A minibinder against the regulatory protein RecX

The starting design was a helical minibinder of 87 residues, modelled with its third and fourth helices and neighbouring loops against the regulatory protein RecX from Chloroflexota. Every structure and outcome described here reflects a computed view of the interface rather than a laboratory measurement.

Target sequence, possibly a single domain of the protein: MVYSKEEQRAWSRALRYLSTRPRSEAEMEKYLLANHSGEVVAKTIDLLKLEDLVNDVSFAELWVRSRMENRPRSAALIRKELAMKGIGSSISDEFTAELDDLENAYILVSEKLSKSTFASYGELYAKAKRYLLGKGFAYSVISSTTQRYWSEIRD

Starting binder sequence: MKKELEEIRKLLEENPGKKEYKAALEVKLSLLESIEDEDEVYSAAYKIINEFPLEGPSNVVEKILDESDSAEELLEELRKEIKSLDN

The predicted pose of the binder on its target:
């Protein structure tokens, strides 16, 4: 099959864009539309999908795994990130459904606070809240997590 | 021409070279240094990371945020990161 010069340029551009990290279909489409016709972009994306170089399911799985490595974020924050990449809610829900916000928040707070001492629950709560809010956790998770940690360090 | 410049800008945003990464980090530091309240510094810093995630080799800003215990320490570590990029 012979490809036009524009099709060859779109393919080369797509491969360069993929060289830095996996891309969602929506990201690739937006990127290619900046320089190519809708017809060329549609054809290029179809080929990328056929070759398994663009796959939103694989993208979402890798994104969630990367985000949860060592320093997890809340499931809600990860779903927001995936939505910003154009991933549909059914895919993002699939890969975030098994995330345990309570356990992940506890891991984070235990690591962050392990070398600190606190005169009061209020001091512990303020520091834990700042950190866990930054990781996207809900107030109910923060409250449960800090109460659990406080009870454990007092024992 | 305009499209070419837009493509270069996008590539730099997603694959910053050492010089471009340093400039972006300096802008982030400048914004944070203008904030007096410590909890507000952290809120602003996490908001920047969460809404505009750094891609490629650099979750360094998030690591600095996670590991700092005060706004003073956070800003000091960001300044150290900027300085390390001068080599």
């Amino acid at each position: 099959m012979v490809y036009s010069k524009e099709e060859q340029r779109a393919w080369s551009r797509a491969l360069r864009y993929l060289s830095t990290r996996p891309r969602s279909e929506a990201e690739m489409e937006k990127y290619l539309l900046a320089n190519h016709s809708g017809e060329v972009v549609a054809k290029t994306i179809d080929l990328l999908k056929l070759e398994d170089l663009v796959n939103d399911v694989s993208f979402a799985e890798l994104w969630v795994r990367s985000r949860m490595e060592n320093r997890p974020r809340s499931a809600a924050l990860i779903r927001k990130e995936l939505a910003m990449k154009g991933i549909g809610s059914s895919i993002s829900d699939e890969f975030t459904a098994e995330l345990d916000d309570l356990e992940n928040a506890y891991i984070l707070v235990s690591e962050k606070l392990s070398k600190s001492t606190f005169a009061s629950y209020g001091e512990l709560y303020a520091k834990a809240k700042r950190y866990l809010l930054g990781k996207g956790f809900a107030y109910s998770v923060i409250s449960s997590t800090t109460q659990r940690y406080w009870s454990e360090i007092r024992d | 021409m305009k499209k070419e410049l837009e493509e270069i800008r996008k590539l730099l945003e997603e694959n910053p070279g050492k010089k471009e990464y340093k400039a972006a980090l300096e802008v982030k530091l400048s914004l944070l240094e203008s904030i007096e309240d410590e909890d507000e510094v952290y809120s602003a810093a996490y908001k920047i990371i969460n809404e505009f995630p750094l891609e490629g080799p650099s979750n360094v800003v998030e690591k600095i945020l996670d590991e700092s215990d005060s706004a003073e320490e956070l800003l000091e570590e960001l300044r150290k990161e900027i300085k390390s990029l001068d080599n």

The binder presented acidic side chains to a basic surface. From helix 3, E38 and D39 formed salt bridges with target R130, and Y42 rested against the same arginine. Binder Y46 lay on target G134, while binder N50 touched target L77 and hydrogen-bonded to the G134 backbone. In the following loop, E55 paired with target R21, R23 and K85, although it also lay near the like-charged target E27. Binder E62, D66 and E67 in helix 4, with D69 just beyond, engaged a patch comprising target R71, R73, K112, K127 and K135.

The first design carried L54G, in the loop after helix 3, and predicted binding was improved. The leucine had made no consistent contact, whereas the glycine formed a backbone hydrogen bond with target R21. Binder P53 gained contacts with target M84 and K85, and binder E13 with target K30, although binder D69 lost its salt bridge to target K112. Glycine allows backbone angles that other residues disfavor, which may have let the loop settle closer. This design became the parent sequence.

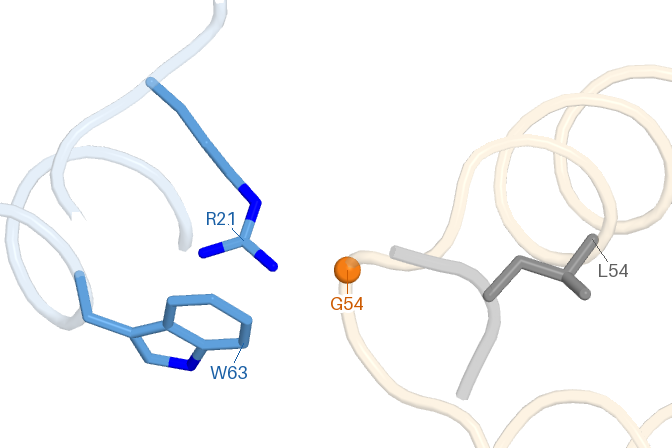
L54G near target R21 and W63, with the old binder laid onto the new pose, the old side chain in gray, the new residue in orange and target residues in blue. In every panel, a dashed line is a polar contact in that particular model; a bond that most other predictions lack is treated as absent in the text.

E62A, in helix 4, was predicted to destabilize the complex severely. The glutamate had bridged target R73 and K135, and with alanine the binder could no longer be placed with confidence. A methyl group has neither the reach nor the charge to join these basic residues, which suggests that the pairing anchored the helix. The parent sequence was kept.

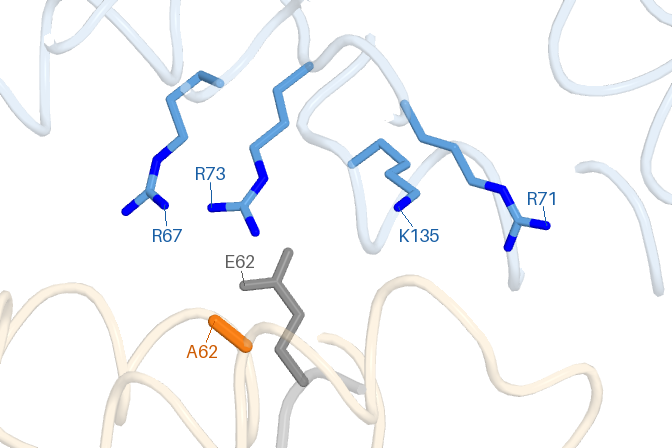
E62A with target R67, R71, R73 and K135.

Y42F+K63E changed helices 3 and 4 together, and predicted affinity was higher. Phenylalanine lay against target R130 as tyrosine had, so that contact did not need the hydroxyl. Binder position 63 only grazed target R71 before and after, while binder D69 regained its salt bridge to target K112. Replacing a positive charge with a negative one may have suited the basic surroundings, but neither mutation was tested alone. Both entered the parent sequence.

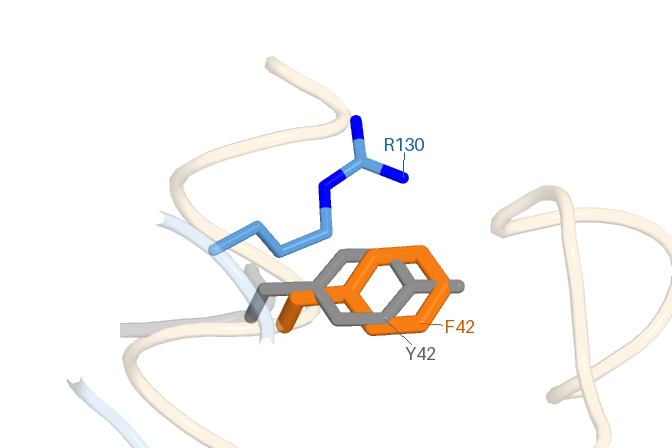
Y42F beside target R130.

E62A was then made in this new parent sequence, and predicted binding was greatly reduced. Removing the carboxylate that joined target R73 and K135 again left no reliable binding arrangement. The new glutamate next door, binder E63, apparently could not substitute, and E62 stayed.

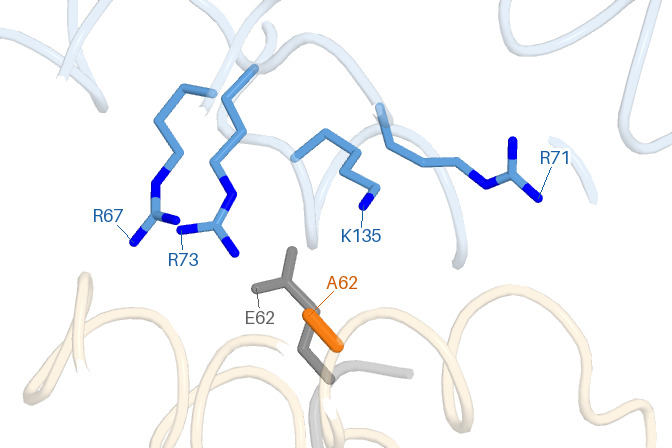
E62A amid target R67, R71, R73 and K135.

The loop mutation P53L was predicted to be strongly deleterious. Proline had nestled against target W63, E81 and M84, with a backbone hydrogen bond to target K85. Leucine kept that bond and the E81 contact but lost W63 and M84. The compact ring probably fitted this site and restrained the loop in a way that a branched, more mobile side chain could not. The mutation was discarded.

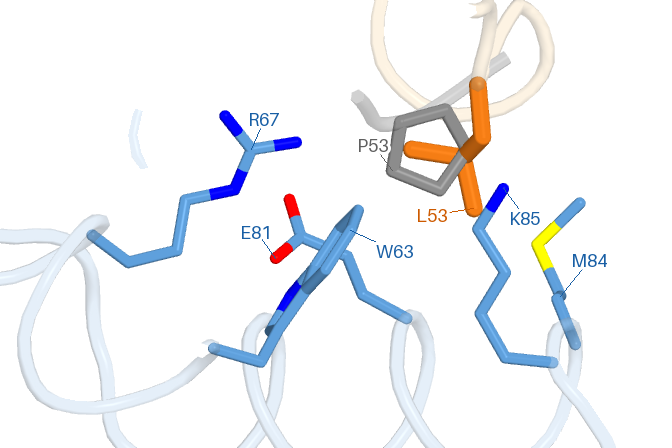
P53L with target W63, R67, E81, M84 and K85.

With D66P, in helix 4, predicted affinity was far lower. The aspartate had lain against target R71 and Y131, formed salt bridges with target R71 and K135, and made a backbone hydrogen bond to target K112. The proline design had no dependable placement and was dropped. Proline removes both the charge and the amide hydrogen used in helical bonding, so lost pairing, a distorted helix or both could have been responsible.

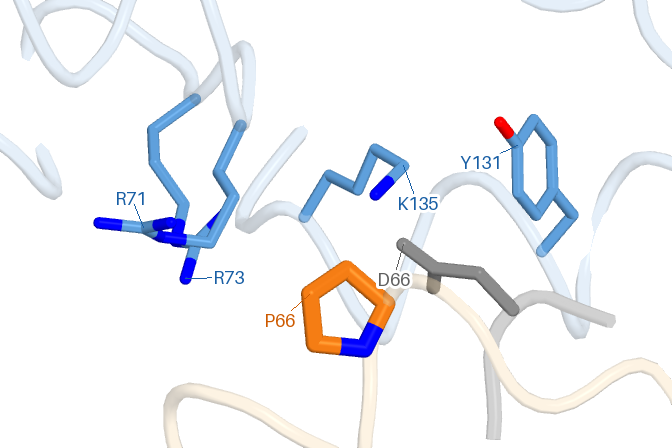
D66P with target R71, R73, Y131 and K135.

D69K reversed a charge in the loop after helix 4 and was predicted to destabilize the complex greatly. The aspartate had paired with target K112 and K127, whereas the lysine design gave only an uncertain model of the complex. Repulsion between the new lysine and those of the target was a likely cause. The parent sequence retained D69.

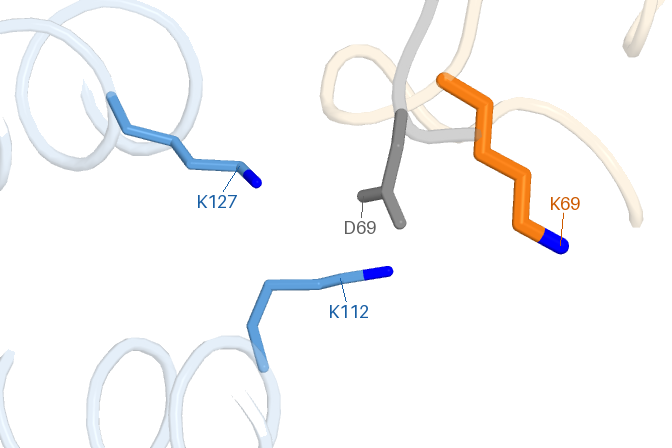
D69K beside target K112 and K127.

K28L, in helix 2, was predicted to be beneficial. Neither lysine nor leucine made a lasting contact with the target, although binder N59 gained a hydrogen bond to target R67. Leucine favors helices and may have steadied the binder's own fold, but the contacts gave no direct explanation. K28L was carried forward into the parent sequence.

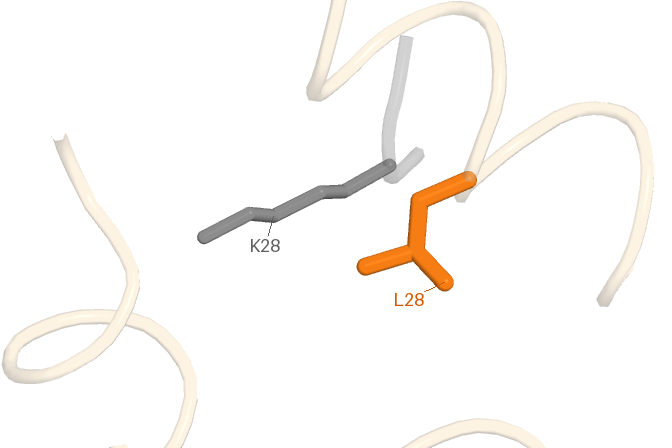
K28L, with no target residue close enough to be drawn.

N59E, in helix 4, left predicted binding essentially unchanged. The hydrogen bond to target R67 became a salt bridge. Around target R71, binder E63 gained a packing contact, while binder D66 lost its packing and binder E67 its salt bridge. These shifts may have offset one another, and the mutation was not adopted.

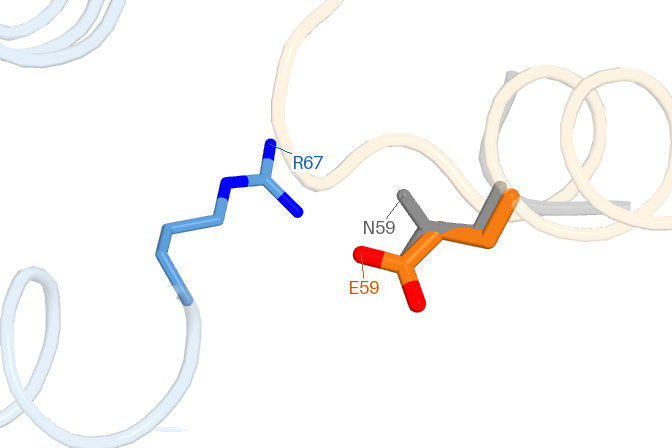
N59E beside target R67.

The combination N59E+E67D, both in helix 4, was predicted to be neutral. Binder E59 again paired with target R67, and the shorter aspartate at binder position 67 preserved the salt bridge to target R71. Here nothing was lost elsewhere, suggesting that a charge at position 59 simply offered little over the amide, perhaps because it costs more to remove water from a charged group. Neither mutation was kept.

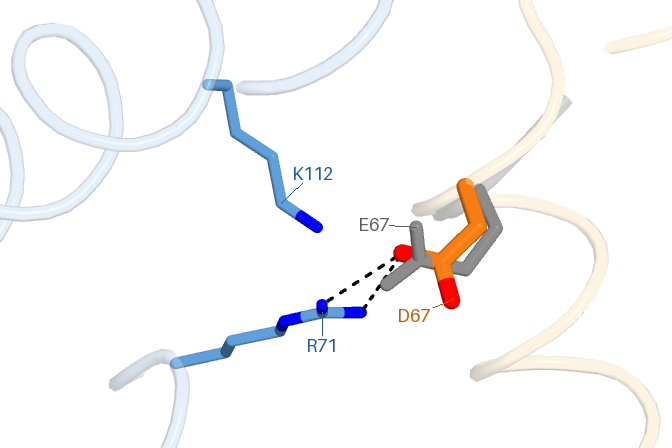
E67D with target R71 and K112.

When the loop received P53R, predicted affinity was lower. Arginine kept contact with target W63 and K85 and formed a salt bridge with target E81, but it lost target M84 and brought a positive charge near target R67 and R73. Binder E62 gained a salt bridge to R67, while binder N59 lost its bond to that arginine and binder N15 left target Y31. The new pairings apparently did not make up for the missing ring and the crowding of like charges, so proline remained.

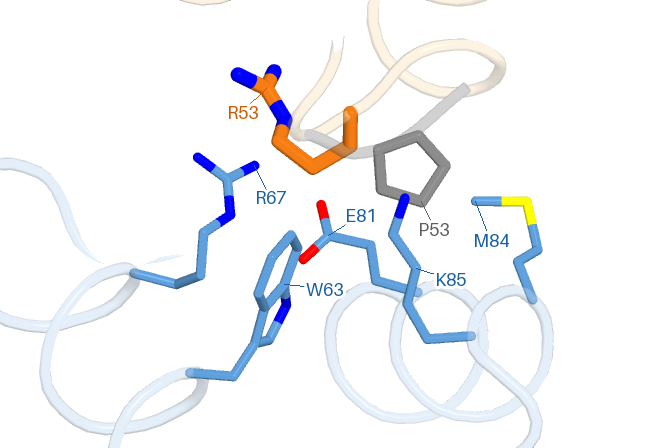
P53R among target W63, R67, E81, M84 and K85.

F42Y+P53L restored the tyrosine in helix 3 and placed leucine in the loop, and predicted binding was sharply reduced. Tyrosine met target R130 as phenylalanine had. Leucine touched target W63 and E81 but lacked proline's contact with target M84 and its backbone bond to target K85, and binder N59 lost its bond to target R67. Since P53L alone had been strongly deleterious in the earlier prediction, it was the likelier cause. The parent sequence stood.

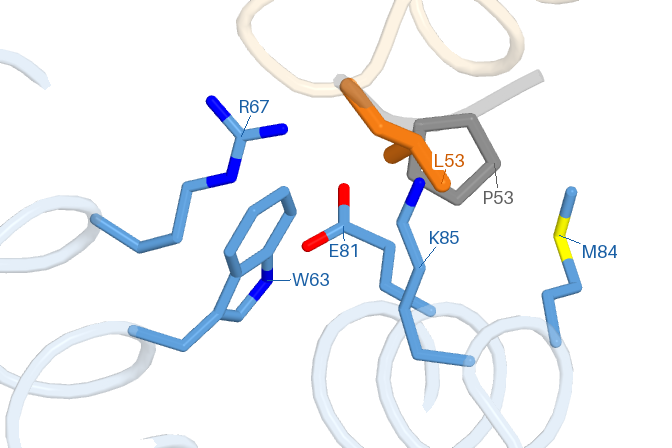
P53L near target W63, R67, E81, M84 and K85.

For E51Q, in helix 3, predicted affinity was about the same. The salt bridge to target K80 disappeared and glutamine merely brushed target M84, while binder E62 and E63 both came to rest against target R71. Either that salt bridge contributed little or the new contacts compensated for it. The mutation was not retained.

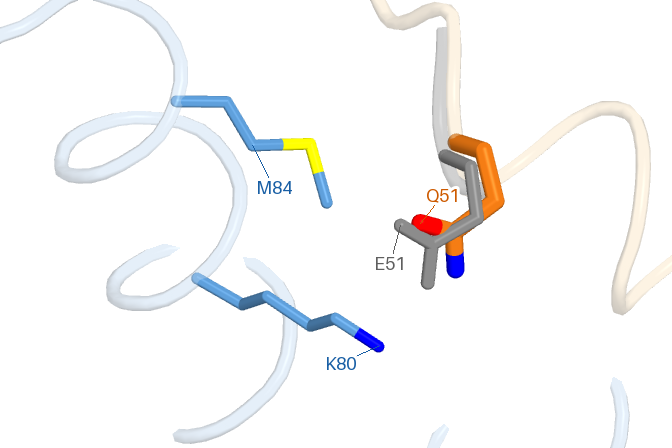
E51Q with target K80 and M84.

N50Q lengthened a helix 3 side chain by a methylene group and was predicted to be neutral. Like asparagine, glutamine leaned on target L77 and hydrogen-bonded to the backbone of target G134. The site seemed to accept an amide of either length, and the parent sequence kept N50.

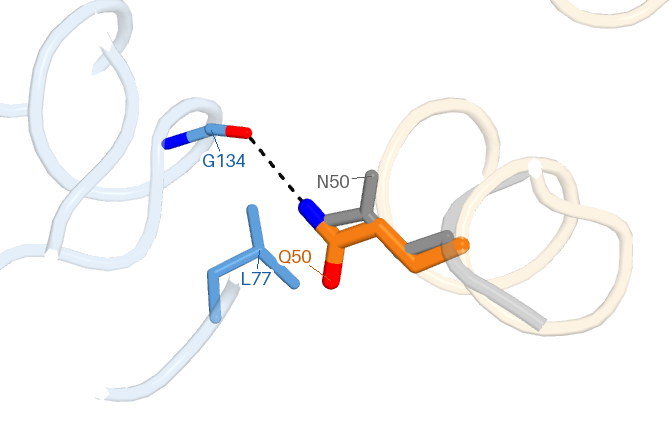
N50Q beside target L77 and G134.

P53G, in the loop, was predicted to destabilize the complex. Glycine made only glancing contact with target W63, E81, M84 and K85, where proline had sat closely. Binder G54 also lost its backbone bond to target R21, and binder N15 its contact with target Y31. Consecutive glycines may have left the loop too flexible, and the mutation was set aside. Leucine, arginine and glycine had all given up close packing with M84, consistent with a need for proline's particular shape.

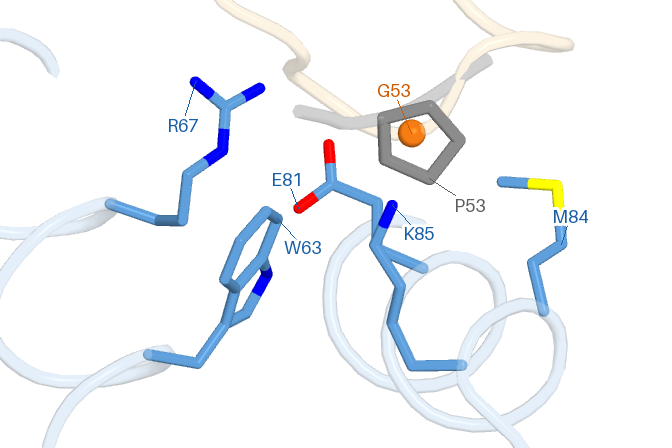
P53G with target W63, R67, E81, M84 and K85.

With E13Y, in helix 1, predicted binding was effectively unchanged. Glutamate had scarcely reached target K30, whereas tyrosine lay against it and added a backbone hydrogen bond, and binder E14 met target A34. Extra contact in this outlying region appeared to count for little, and the mutation was not carried forward.

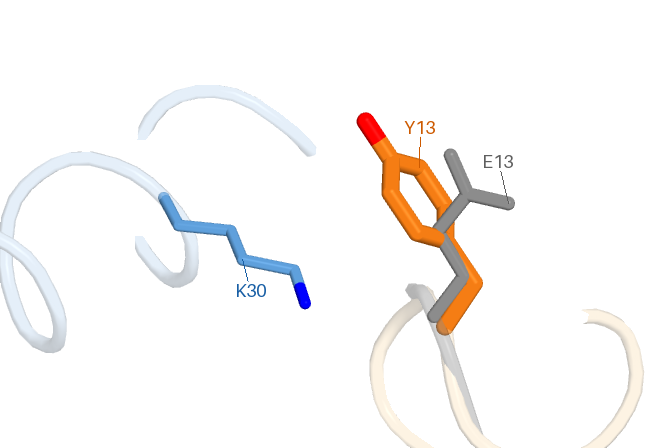
E13Y beside target K30.

E38D shortened an acidic side chain in helix 3 and had little effect on predicted affinity. Glutamate's packing and salt bridge with target R130 dwindled to a marginal contact, while binder D69 gained a backbone hydrogen bond to that arginine. With binder D39 and F42 also engaging R130, the longer side chain was probably dispensable. The parent sequence was left as it was.

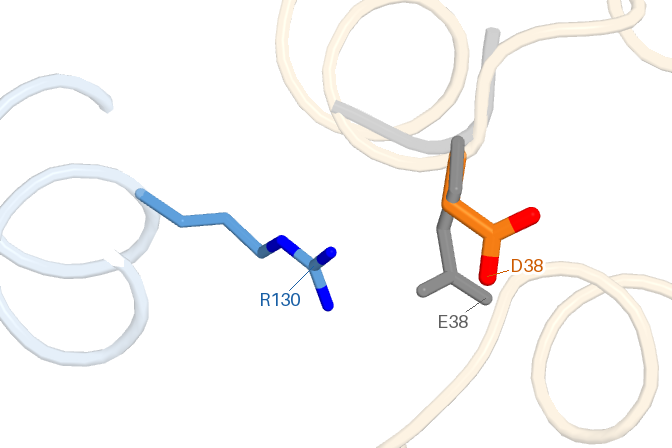
E38D beside target R130.

E67G, at the end of helix 4, was predicted neither to stabilize nor to destabilize the complex appreciably. The salt bridge to target R71 was lost, and glycine only skimmed target K112. Binder D66 also paired with R71, which may have made its neighbour's charge redundant. The mutation was not adopted.

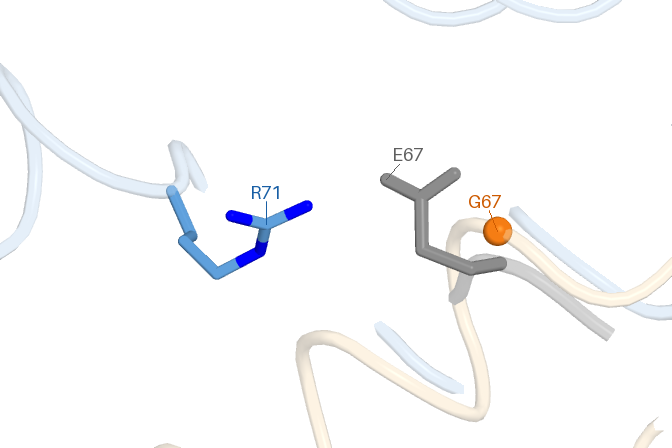
E67G near target R71.

The best design overall was therefore K28L+Y42F+L54G+K63E. Its predicted binding was greatly improved over that of the starting design, and its interface was modelled with confidence.

Final binder sequence: MKKELEEIRKLLEENPGKKEYKAALEVLLSLLESIEDEDEVFSAAYKIINEFPGEGPSNVVEEILDESDSAEELLEELRKEIKSLDN

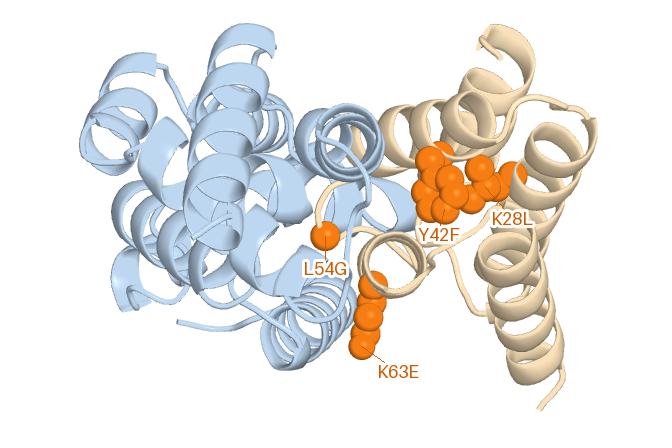
The whole final complex, with the target in pale blue, the binder in pale orange and the side chains that differ from the start as orange spheres.

Against this face of RecX, the predictions favor a binder with precisely placed carboxylates: E62 for target R73 and K135, D66 for target R71 and K135, and D69 for target K112 and K127. They also favor proline at binder position 53, fitted against target W63, E81 and M84, followed by a glycine that bonds through its backbone to target R21. In the modelled complex, helix 3 supports these anchors with an aromatic ring at position 42 against target R130 and an amide of either length at position 50. Leucine at binder position 28 is favored despite lying off the interface, and F42 and E63 are supported as a pair.

Not every contact matters equally. Giving up the salt bridge at binder position 38, 51 or 67, adding one at 59, or enlarging the contact at 13 left predicted affinity about the same. What the predictions disfavor is removing the acid at binder position 62, putting proline at 66, placing a positive charge at 69, or exchanging P53 for a larger or more flexible residue.